# Mutational analysis of a nanobody against a Rozella allomycis endonuclease V domain

The starting design was a 120-residue nanobody, modelled with its CDR2 across a helical face of an endonuclease V domain-containing protein from Rozella allomycis and its CDR3 against neighbouring loops and strands. No experimental measurements were involved; all structures and binding effects were computed.

Target sequence: MSTVIAGFDTSFTSTKSIAAIVILEYPSFKVLYQNYLVYEQSMEYKAGFLGQKECPKYFSLLNSSPIKPDIIFVDGFGLLHPEKYGSATRLGTTVEIPTIGVAKNLMETVVSVSRDDLKSSQENMVYLPSSSTNEILGVAWRNPPKFSKYIYISIGWGLLLEECIDWTRKCCIHRIPEPIRLADLYSRSIAREIEA

Starting nanobody: DVQLVESGGGLVQPGGSLRLSCAASGDDFSYLDIGWYRQAPGKQRELVATIFNDGITYYADSVKGRFTISRDNAKNTVYLQMNSLRPEDTAVYYCNAINISDPLNPERYWGQGTLVTVSS

Co-folded model of the target and the binder:
């Protein structure tokens, strides 16, 4: 029985944002559907707001999709967020579909593990306790010798953390899980067309 | 425990306007994501608009540009201003709240609904 997986990412031109959805089949990784939308970039940036304006666009893309996914991957954070309400969690709670946040970088102020701690670590998986509550918010994970850089996995909604880890590892042909990687590539291709 | 009271529904001619209100009580309004859903006869309930606890909004494509969602945190109330109404907007409109004080265990609440009829 195959699983239908969505991935979300956003790319940018000098003036526009391009949000993308890619829906694929697991385990084949066949792309079943993709779409995008273009919107004006917001000039307002504040700590803790990064990525939140993308969520309504992901919501619109999902609602336009002829295919309902079983699992959603978002390039961004779930619980690994100052308010434990990253874009992955916001999307998942709203649509009630299991959602996983996978980020390429860590918000160091949110957790008690530093980038230096991770650089010196011999572990391929490092649990990330909240700096304020000591609650586990997510994991840093890598798959050497193939990929030596960590990615940061957190619950969006509707899954246990271990399930988020398992699905992320299953989807990592590359360093970045395929749903997110393909959404990134698609949104970037659109961004290049618009900028030209 | 959150209670939601909708008001403002009614009969209106095509091209007219209505303003729906959803008054929330029983919990901290600052942790509520509040949205409007509608259900036409014989159809599934669909999301119309959402306003998140931080004021970020979403609109379904079918209402974008015609409907405006807003929140008044002092009155614990969310409004849906519906302009340029069309017969296909006819539905029972439901207010929905999601308490996200614990985002992994969100609590969800529904109002009783208010009927909007757009007919000549």
């Amino acid at each position: 029985m195959s699983t239908v997986i969505a991935g979300f990412d956003t790319s940018f031109t000098s003036t526009k944002s391009i949000a993308a959805i890619v829906i694929l089949e697991y385990p084949s990784f066949k792309v079943l559907y993709q779409n995008y939308l273009v919107y004006e970039q917001s000039m307002e940036y504040k700590a803790g707001f990064l990525g939140q304006k993308e969520c309504p666009k992901y919501f619109s893309l999902l609602n336009s999709s002829p295919i309902k996914p079983d699992i959603i991957f978002v390039d961004g954070f779930g619980l690994l967020h100052p308010e434990k309400y990253g874009s992955a969690t916001r999307l998942g709670t709203t649509v009630e579909i299991p959602t996983i946040g996978v980020a390429k970088n860590l918000m160091e102020t949110v957790v008690s593990v530093s980038r230096d701690d991770l650089k010196s670590s011999q572990e391929n998986m490092v649990y990330l306790p909240s700096s304020s509550t000591n609650e586990i918010l997510g994991v840093a994970w890598r798959n050497p010798p193939k990929f030596s850089k960590y990615i940061y996995i957190s619950i969006g909604w509707g899954l246990l953390l271990e399930e988020c880890i398992d699905w992320t590892r299953k989807c990592c042909i590359h360093r970045i899980p395929e749903p997110i990687r393909l959404a990134d590539l698609y949104s970037r291709s659109i961004a290049r067309e618009i900028e030209a | 425990d959150v209670q939601l009271v909708e008001s403002g529904g009614g009969l209106v001619q095509p091209g007219g306007s209505l303003r729906l209100s959803c008054a929330a009580s029983g919990d901290d309004f600052s942790y509520l994501d509040i949205g409007w859903y509608r259900q036409a006869p014989g159809k599934q309930r669909e999301l119309v608009a959402t306003i998140f606890n931080d004021g970020i909004t979403y609109y379904a494509d079918s209402v974008k540009g015609r409907f405006t969602i807003s929140r008044d945190n002092a009155k614990n109330t969310v409004y849906l201003q519906m302009n340029s109404l069309r017969p296909e907007d006819t539905a029972v409109y439901y207010c929905n709240a999601i308490n996200i004080s614990d985002p992994l265990n969100p609590e969800r609440y529904w109002g009783q609904g208010t009927l909007v009829t757009v007919s000549s």

Numbering runs sequentially along each chain, not by an antibody scheme. In CDR2, Phe52 and Asp54 met the target's Arg90, while Ile56 and Tyr58 lay along the target helix spanning Gln52 to Asn63. The binder's Asp33, Ile100 and Pro103 gathered around target Tyr85, and its Leu104 and Arg108 reached target Leu79 and Glu96, respectively. Each round was compared with the parent, the best design up to that point.

## 1. Position 58

Mutating tyrosine 58 to serine was predicted to weaken binding greatly. The tyrosine had rested on the target's Phe59 and Ser60 and hydrogen-bonded to its Asn63. The variant could not be docked reliably, but serine was probably too small to cover this helix surface. The starting design remained the parent.

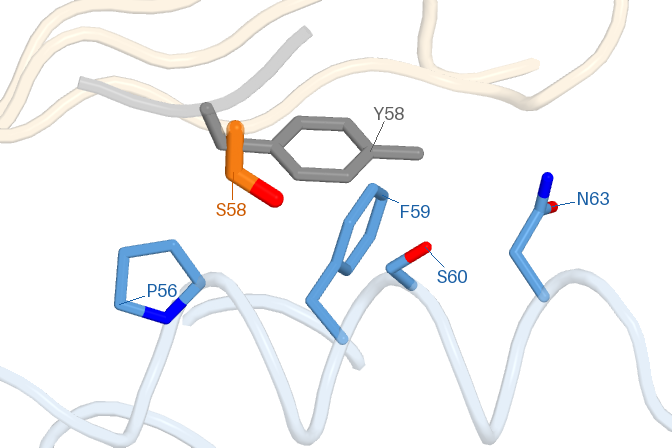
Tyrosine 58 (old side chain, gray) to serine (new, orange), with target Pro56, Phe59, Ser60 and Asn63 in blue. The close-ups each come from a single predicted structure, whose polar contacts are dashed; the text follows the consensus of the predictions, so the two can differ.

## 2. Positions 56 and 58

With isoleucine 56 changed to valine and tyrosine 58 to arginine, predicted binding was weaker. Ile56 had contacted the target's Gln52, Lys53 and Pro56, and the variant's placement was too uncertain to assign new contacts. Either the shorter valine or a charge beside target Phe59 could have been responsible. Both were discarded.

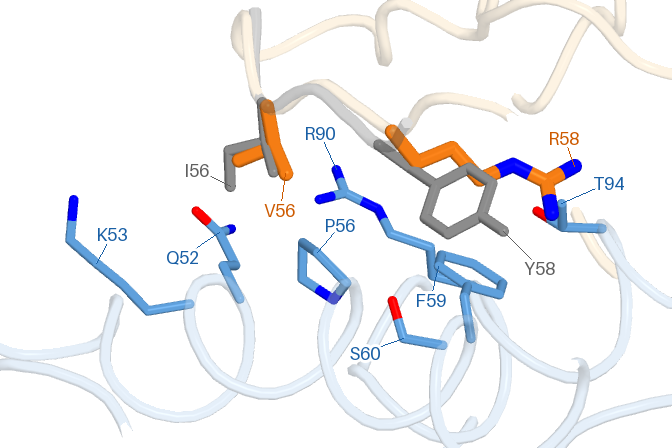
Isoleucine 56 to valine and tyrosine 58 to arginine, near target Gln52, Lys53, Pro56 and Phe59.

## 3. Positions 58 and 104

A variant combining tyrosine 58 to leucine with leucine 104 to arginine was expected to be a much stronger binder. Leu58 gave up the hydrogen bond to target Asn63 and settled against target Pro56 and Phe59, a good nonpolar match. The binder's framework residues Asp61 (through its backbone) and Lys64 gained hydrogen bonds to target Asn63 and Ser60, respectively, and its Asn53 gained one to target Arg90.

In CDR3, Leu104 had touched the target's Leu79 and Ile155. Arg104 kept the Leu79 contact, formed a salt bridge with target Glu135 and hydrogen-bonded to the backbone of target Ile136, suiting a site both nonpolar and acidic. The round did not separate the two mutations, and both were carried forward.

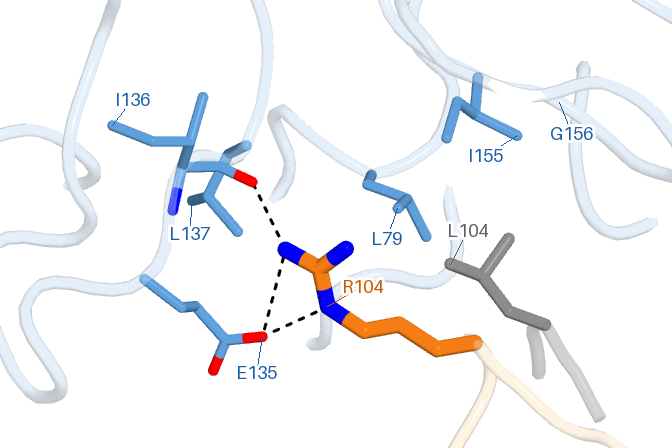
Leucine 104 to arginine, with target Leu79, Glu135, Ile136 and Ile155.

## 4. Position 53

Changing asparagine 53 to histidine was predicted to strengthen binding. The CDR2 residue traded its hydrogen bond with target Arg90 for packing against target Tyr85. Contact between the two rings may have been worth more than the polar bond it replaced. His53 joined the parent.

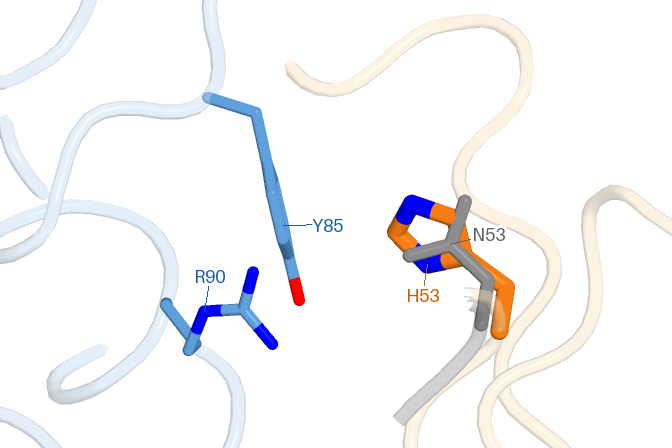
Asparagine 53 to histidine, with target Tyr85 and Arg90.

## 5. Positions 56 and 59

Predicted binding was stronger after mutating isoleucine 56 to leucine and tyrosine 59 to alanine. Ile56 had lain against the target's Gln52 and Pro56, whereas Leu56 spanned Pro56 and Arg90, linking two helices. Binder residue 59 only grazed target Phe59 and Ser60 in either form. The contacts pointed toward the leucine, although its effect was not isolated. Both mutations were kept.

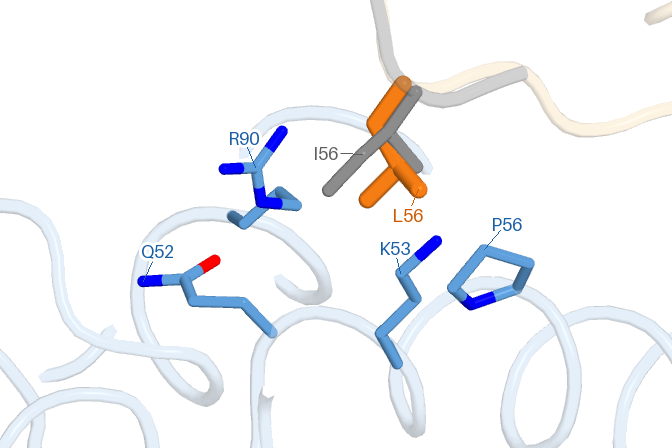
Isoleucine 56 to leucine, with target Gln52, Pro56 and Arg90.

## 6. Positions 52 and 104

Phenylalanine 52 to methionine, together with arginine 104 to valine, gave much weaker predicted binding. Met52 still lay against target Arg90. Val104 retained target Leu79 but lost the salt bridge to Glu135 and the bond to the Ile136 backbone, and the binder's Pro106 and Arg108 lost contacts with target Thr93 and Thr94, respectively. A loosened CDR3 was a plausible cause, though losing the ring at 52 may also have mattered. The parent was retained.

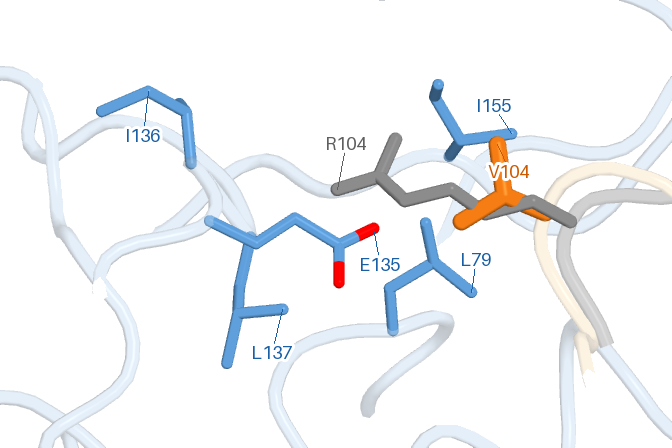
Arginine 104 to valine, with target Leu79, Glu135 and Ile136.

## 7. Position 58

Reverting leucine 58 to tyrosine was predicted to weaken binding substantially. Tyrosine still covered target Pro56 and Phe59 and regained its bond to Asn63. However, the binder's Leu47, Asp61 and Lys64 lost their contacts with that helix, suggesting that the larger ring held the framework away. This single mutation showed that leucine mattered in its own right in this parent, and it stayed.

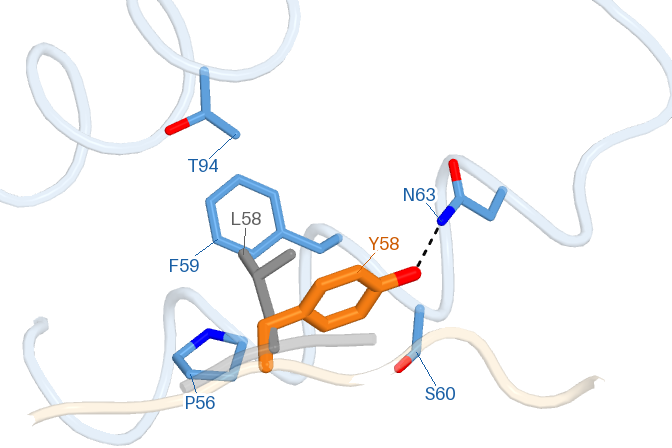
Leucine 58 to tyrosine, with target Pro56, Phe59, Ser60 and Asn63.

## 8. Position 108

The arginine 108 to histidine variant was expected to be a far weaker binder and was dropped. Arginine had formed a salt bridge with target Glu96 and hydrogen-bonded to the backbone of target Thr93 and Thr94. Histidine, shorter and mostly neutral, touched and hydrogen-bonded to Glu96 alone. Both reach and charge therefore appeared important.

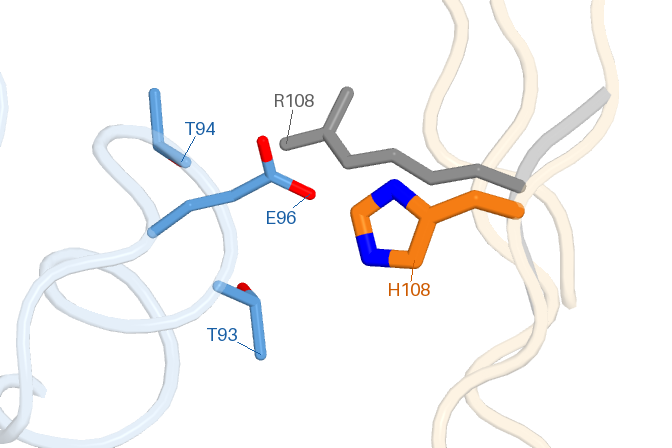
Arginine 108 to histidine, with target Thr93, Thr94 and Glu96.

## 9. Position 52

Mutating phenylalanine 52 to tyrosine left predicted binding essentially unchanged. The ring stayed against target Arg90, and the hydroxyl added a hydrogen bond to target Thr94. That bond may only have repaid the cost of removing water from the hydroxyl. The parent kept Phe52.

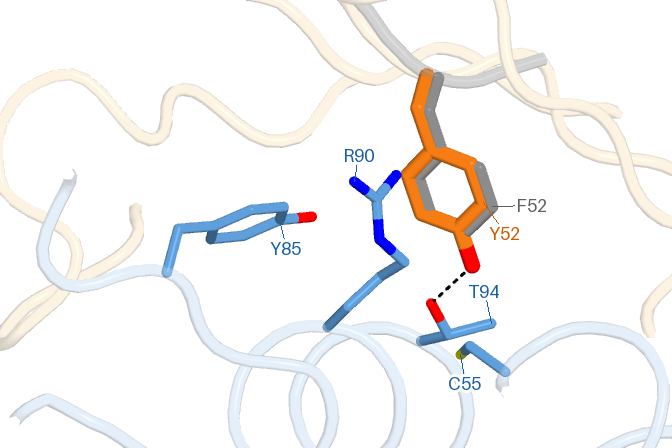
Phenylalanine 52 to tyrosine, with target Arg90 and Thr94.

## 10. Positions 100 and 108

Predicted binding was far weaker with isoleucine 100 changed to alanine and arginine 108 to tyrosine. Ala100 scarcely reached target Tyr85, against which the isoleucine had packed. Tyr108 touched target Glu96 and hydrogen-bonded to target Trp157 and the Thr93 backbone, but could not form the salt bridge. Either loss could have contributed, and neither mutation was kept.

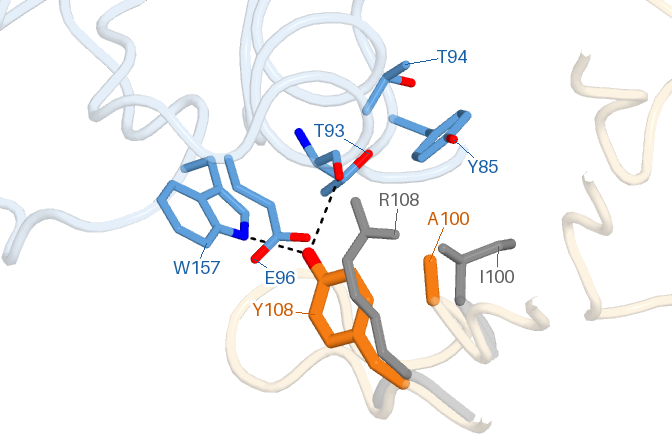
Isoleucine 100 to alanine and arginine 108 to tyrosine, with target Tyr85, Thr93, Glu96 and Trp157.

## 11. Positions 56 and 58

Changing leucine 56 to isoleucine and leucine 58 to isoleucine was predicted to weaken binding sharply. Ile56 exchanged target Arg90 for Gln52, while Ile58 still met target Pro56 and Phe59. The binder's Arg108 also lost its bond to target Thr94. Since the isomers are similar in size and hydrophobicity, branching next to the backbone probably spoiled the fit at one or both sites. The leucines stayed.

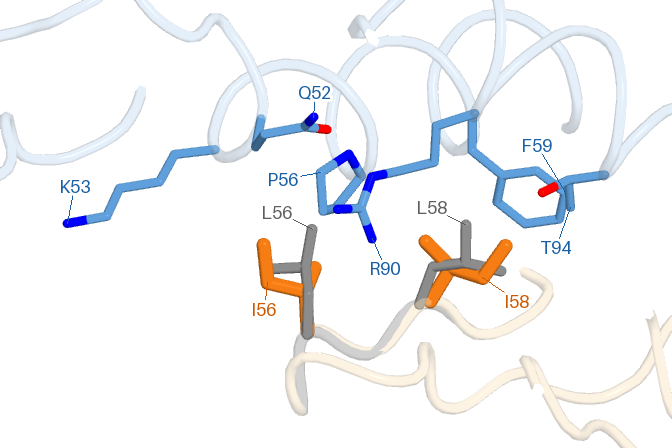
Leucine 56 and leucine 58 to isoleucine, with target Gln52, Pro56, Phe59 and Arg90.

## 12. Position 58

Leucine 58 to valine also yielded a design expected to be a much weaker binder. Valine kept target Pro56 and Phe59, but the binder's Leu56 came away from target Pro56 and Arg90, and its Asp61 bonded to target Ser64 instead of Asn63. The shorter side chain seemed to reseat CDR2, and the mutation was rejected.

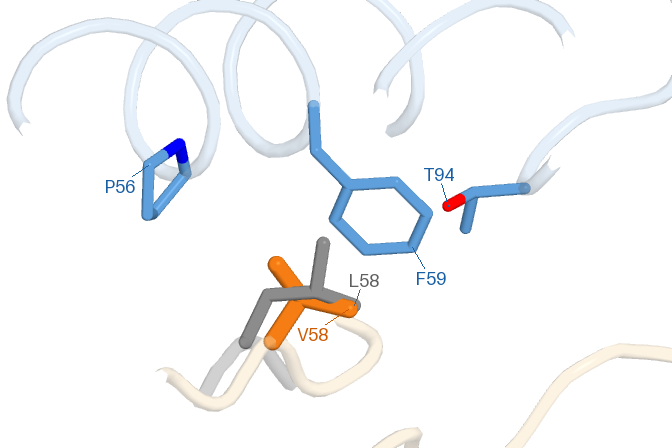
Leucine 58 to valine, with target Pro56, Phe59 and Thr94.

## 13. Positions 56 and 104

When leucine 56 was mutated to methionine and arginine 104 to leucine, predicted binding was much weaker. Met56 kept the leucine's partners and added target Phe49 and Gln52. Leu104 returned to target Leu79 and Ile155 without arginine's polar bonds, and the binder's Ile98 and Pro106 left target Thr93. The resemblance to round 6 implicated the loss of Arg104, though neither round isolated it. The parent was unchanged.

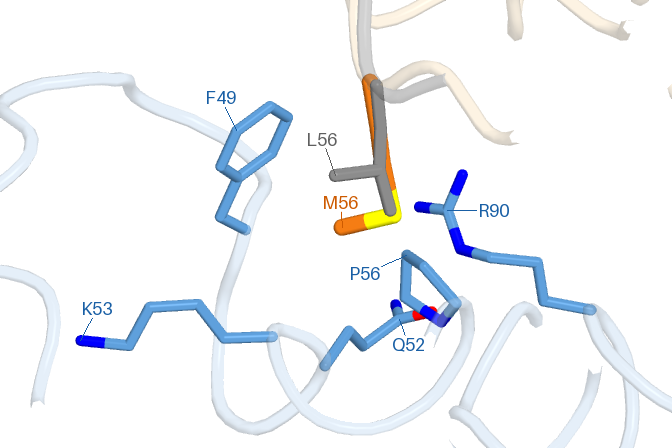
Leucine 56 to methionine, with target Phe49, Gln52, Pro56 and Arg90.

## 14. Position 57

Threonine 57 to serine made no appreciable difference to predicted binding. Both residues only brushed target Pro56, so the missing methyl group probably had little role at the interface. Thr57 was retained.

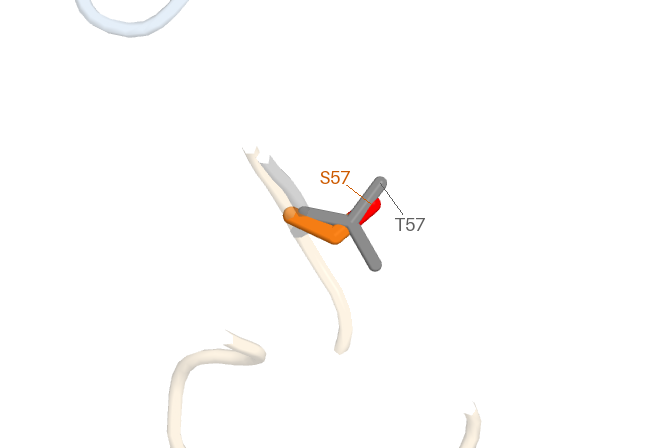
Threonine 57 to serine, with no target residue close enough to be drawn.

## 15. Positions 52 and 56

Pairing phenylalanine 52 to tryptophan with leucine 56 to valine was predicted to weaken binding markedly. Trp52 spread beyond target Arg90 to Cys55, Pro56 and Thr94, while Val56 lost Pro56 and Arg90 and touched only target Gln52. The binder's Asp61 and Ile98 also lost contacts. The bulky ring may have displaced its neighbours, or the valine may have been too short. Both were discarded.

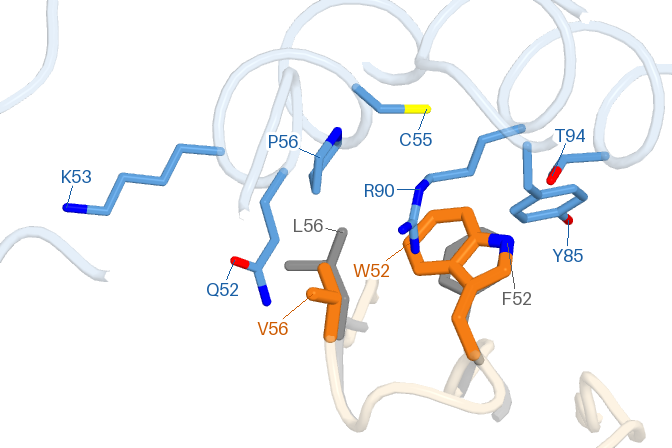
Phenylalanine 52 to tryptophan and leucine 56 to valine, with target Gln52, Cys55, Pro56, Arg90 and Thr94.

## 16. Position 54

With aspartate 54 changed to glycine, predicted binding was far weaker. The mutation removed the salt bridge to target Arg90, and no dependable bound arrangement emerged. The charge pair probably helped locate CDR2, although glycine may also have made the loop more flexible. Asp54 stayed.

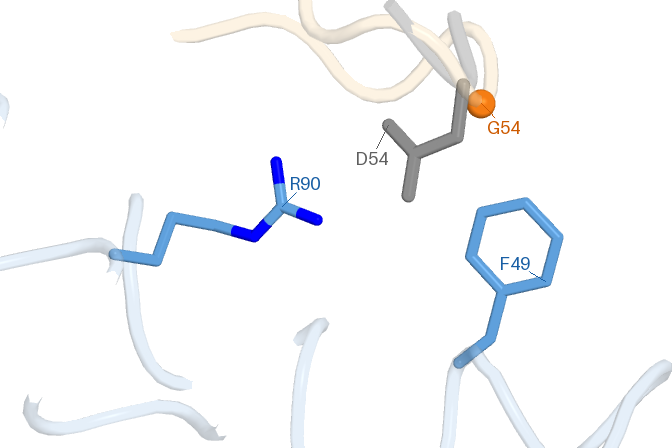
Aspartate 54 to glycine, with target Phe49 and Arg90.

## 17. Position 108

The arginine 108 to valine variant was expected to be a much weaker binder and was not kept. Its position on the target was uncertain, but a short nonpolar side chain cannot supply arginine's bonds to target Glu96, Thr93 and Thr94. The result agreed with the histidine in round 8.

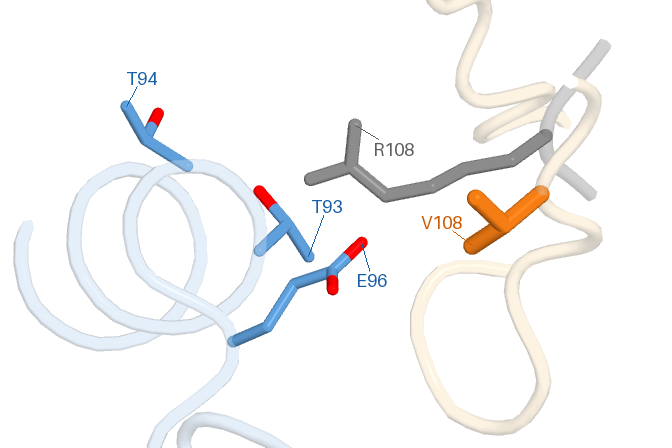
Arginine 108 to valine, with target Thr93, Thr94 and Glu96.

## The best design and the target's preferences

The best design came from round 5 and carried His53, Leu56, Leu58, Ala59 and Arg104. Its interface was modelled with confidence, and it was expected to be a much stronger binder than the starting nanobody.

Final nanobody: DVQLVESGGGLVQPGGSLRLSCAASGDDFSYLDIGWYRQAPGKQRELVATIFHDGLTLAADSVKGRFTISRDNAKNTVYLQMNSLRPEDTAVYYCNAINISDPRNPERYWGQGTLVTVSS

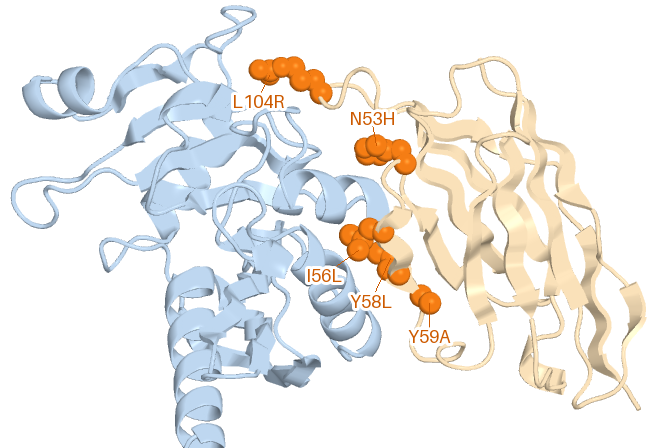
The final complex, with the target pale blue, the binder pale orange and the side chains that differ from the start as orange spheres.

The predictions favored a precisely shaped CDR2. Leucine at binder position 58 suited target Pro56 and Phe59 while leaving the framework close to that helix. Leucine was also the best-supported choice at 56, although that position never varied alone. Target Arg90 was best served by aspartate at binder position 54 and phenylalanine or tyrosine at 52. Target Tyr85 favored histidine at 53, alongside the binder's unchanged Asp33 and Ile100.

In CDR3, the predictions favored long, positively charged side chains able to reach both a target glutamate and nearby backbone: Arg108 at Glu96 and, on less direct evidence, Arg104 at Glu135. Binder positions 57 and 59 made little contact. The predictions argued against removing any of the salt bridges, against small, beta-branched or tyrosine side chains at 58, and against assuming that an extra hydrogen bond or broader contact would improve a design.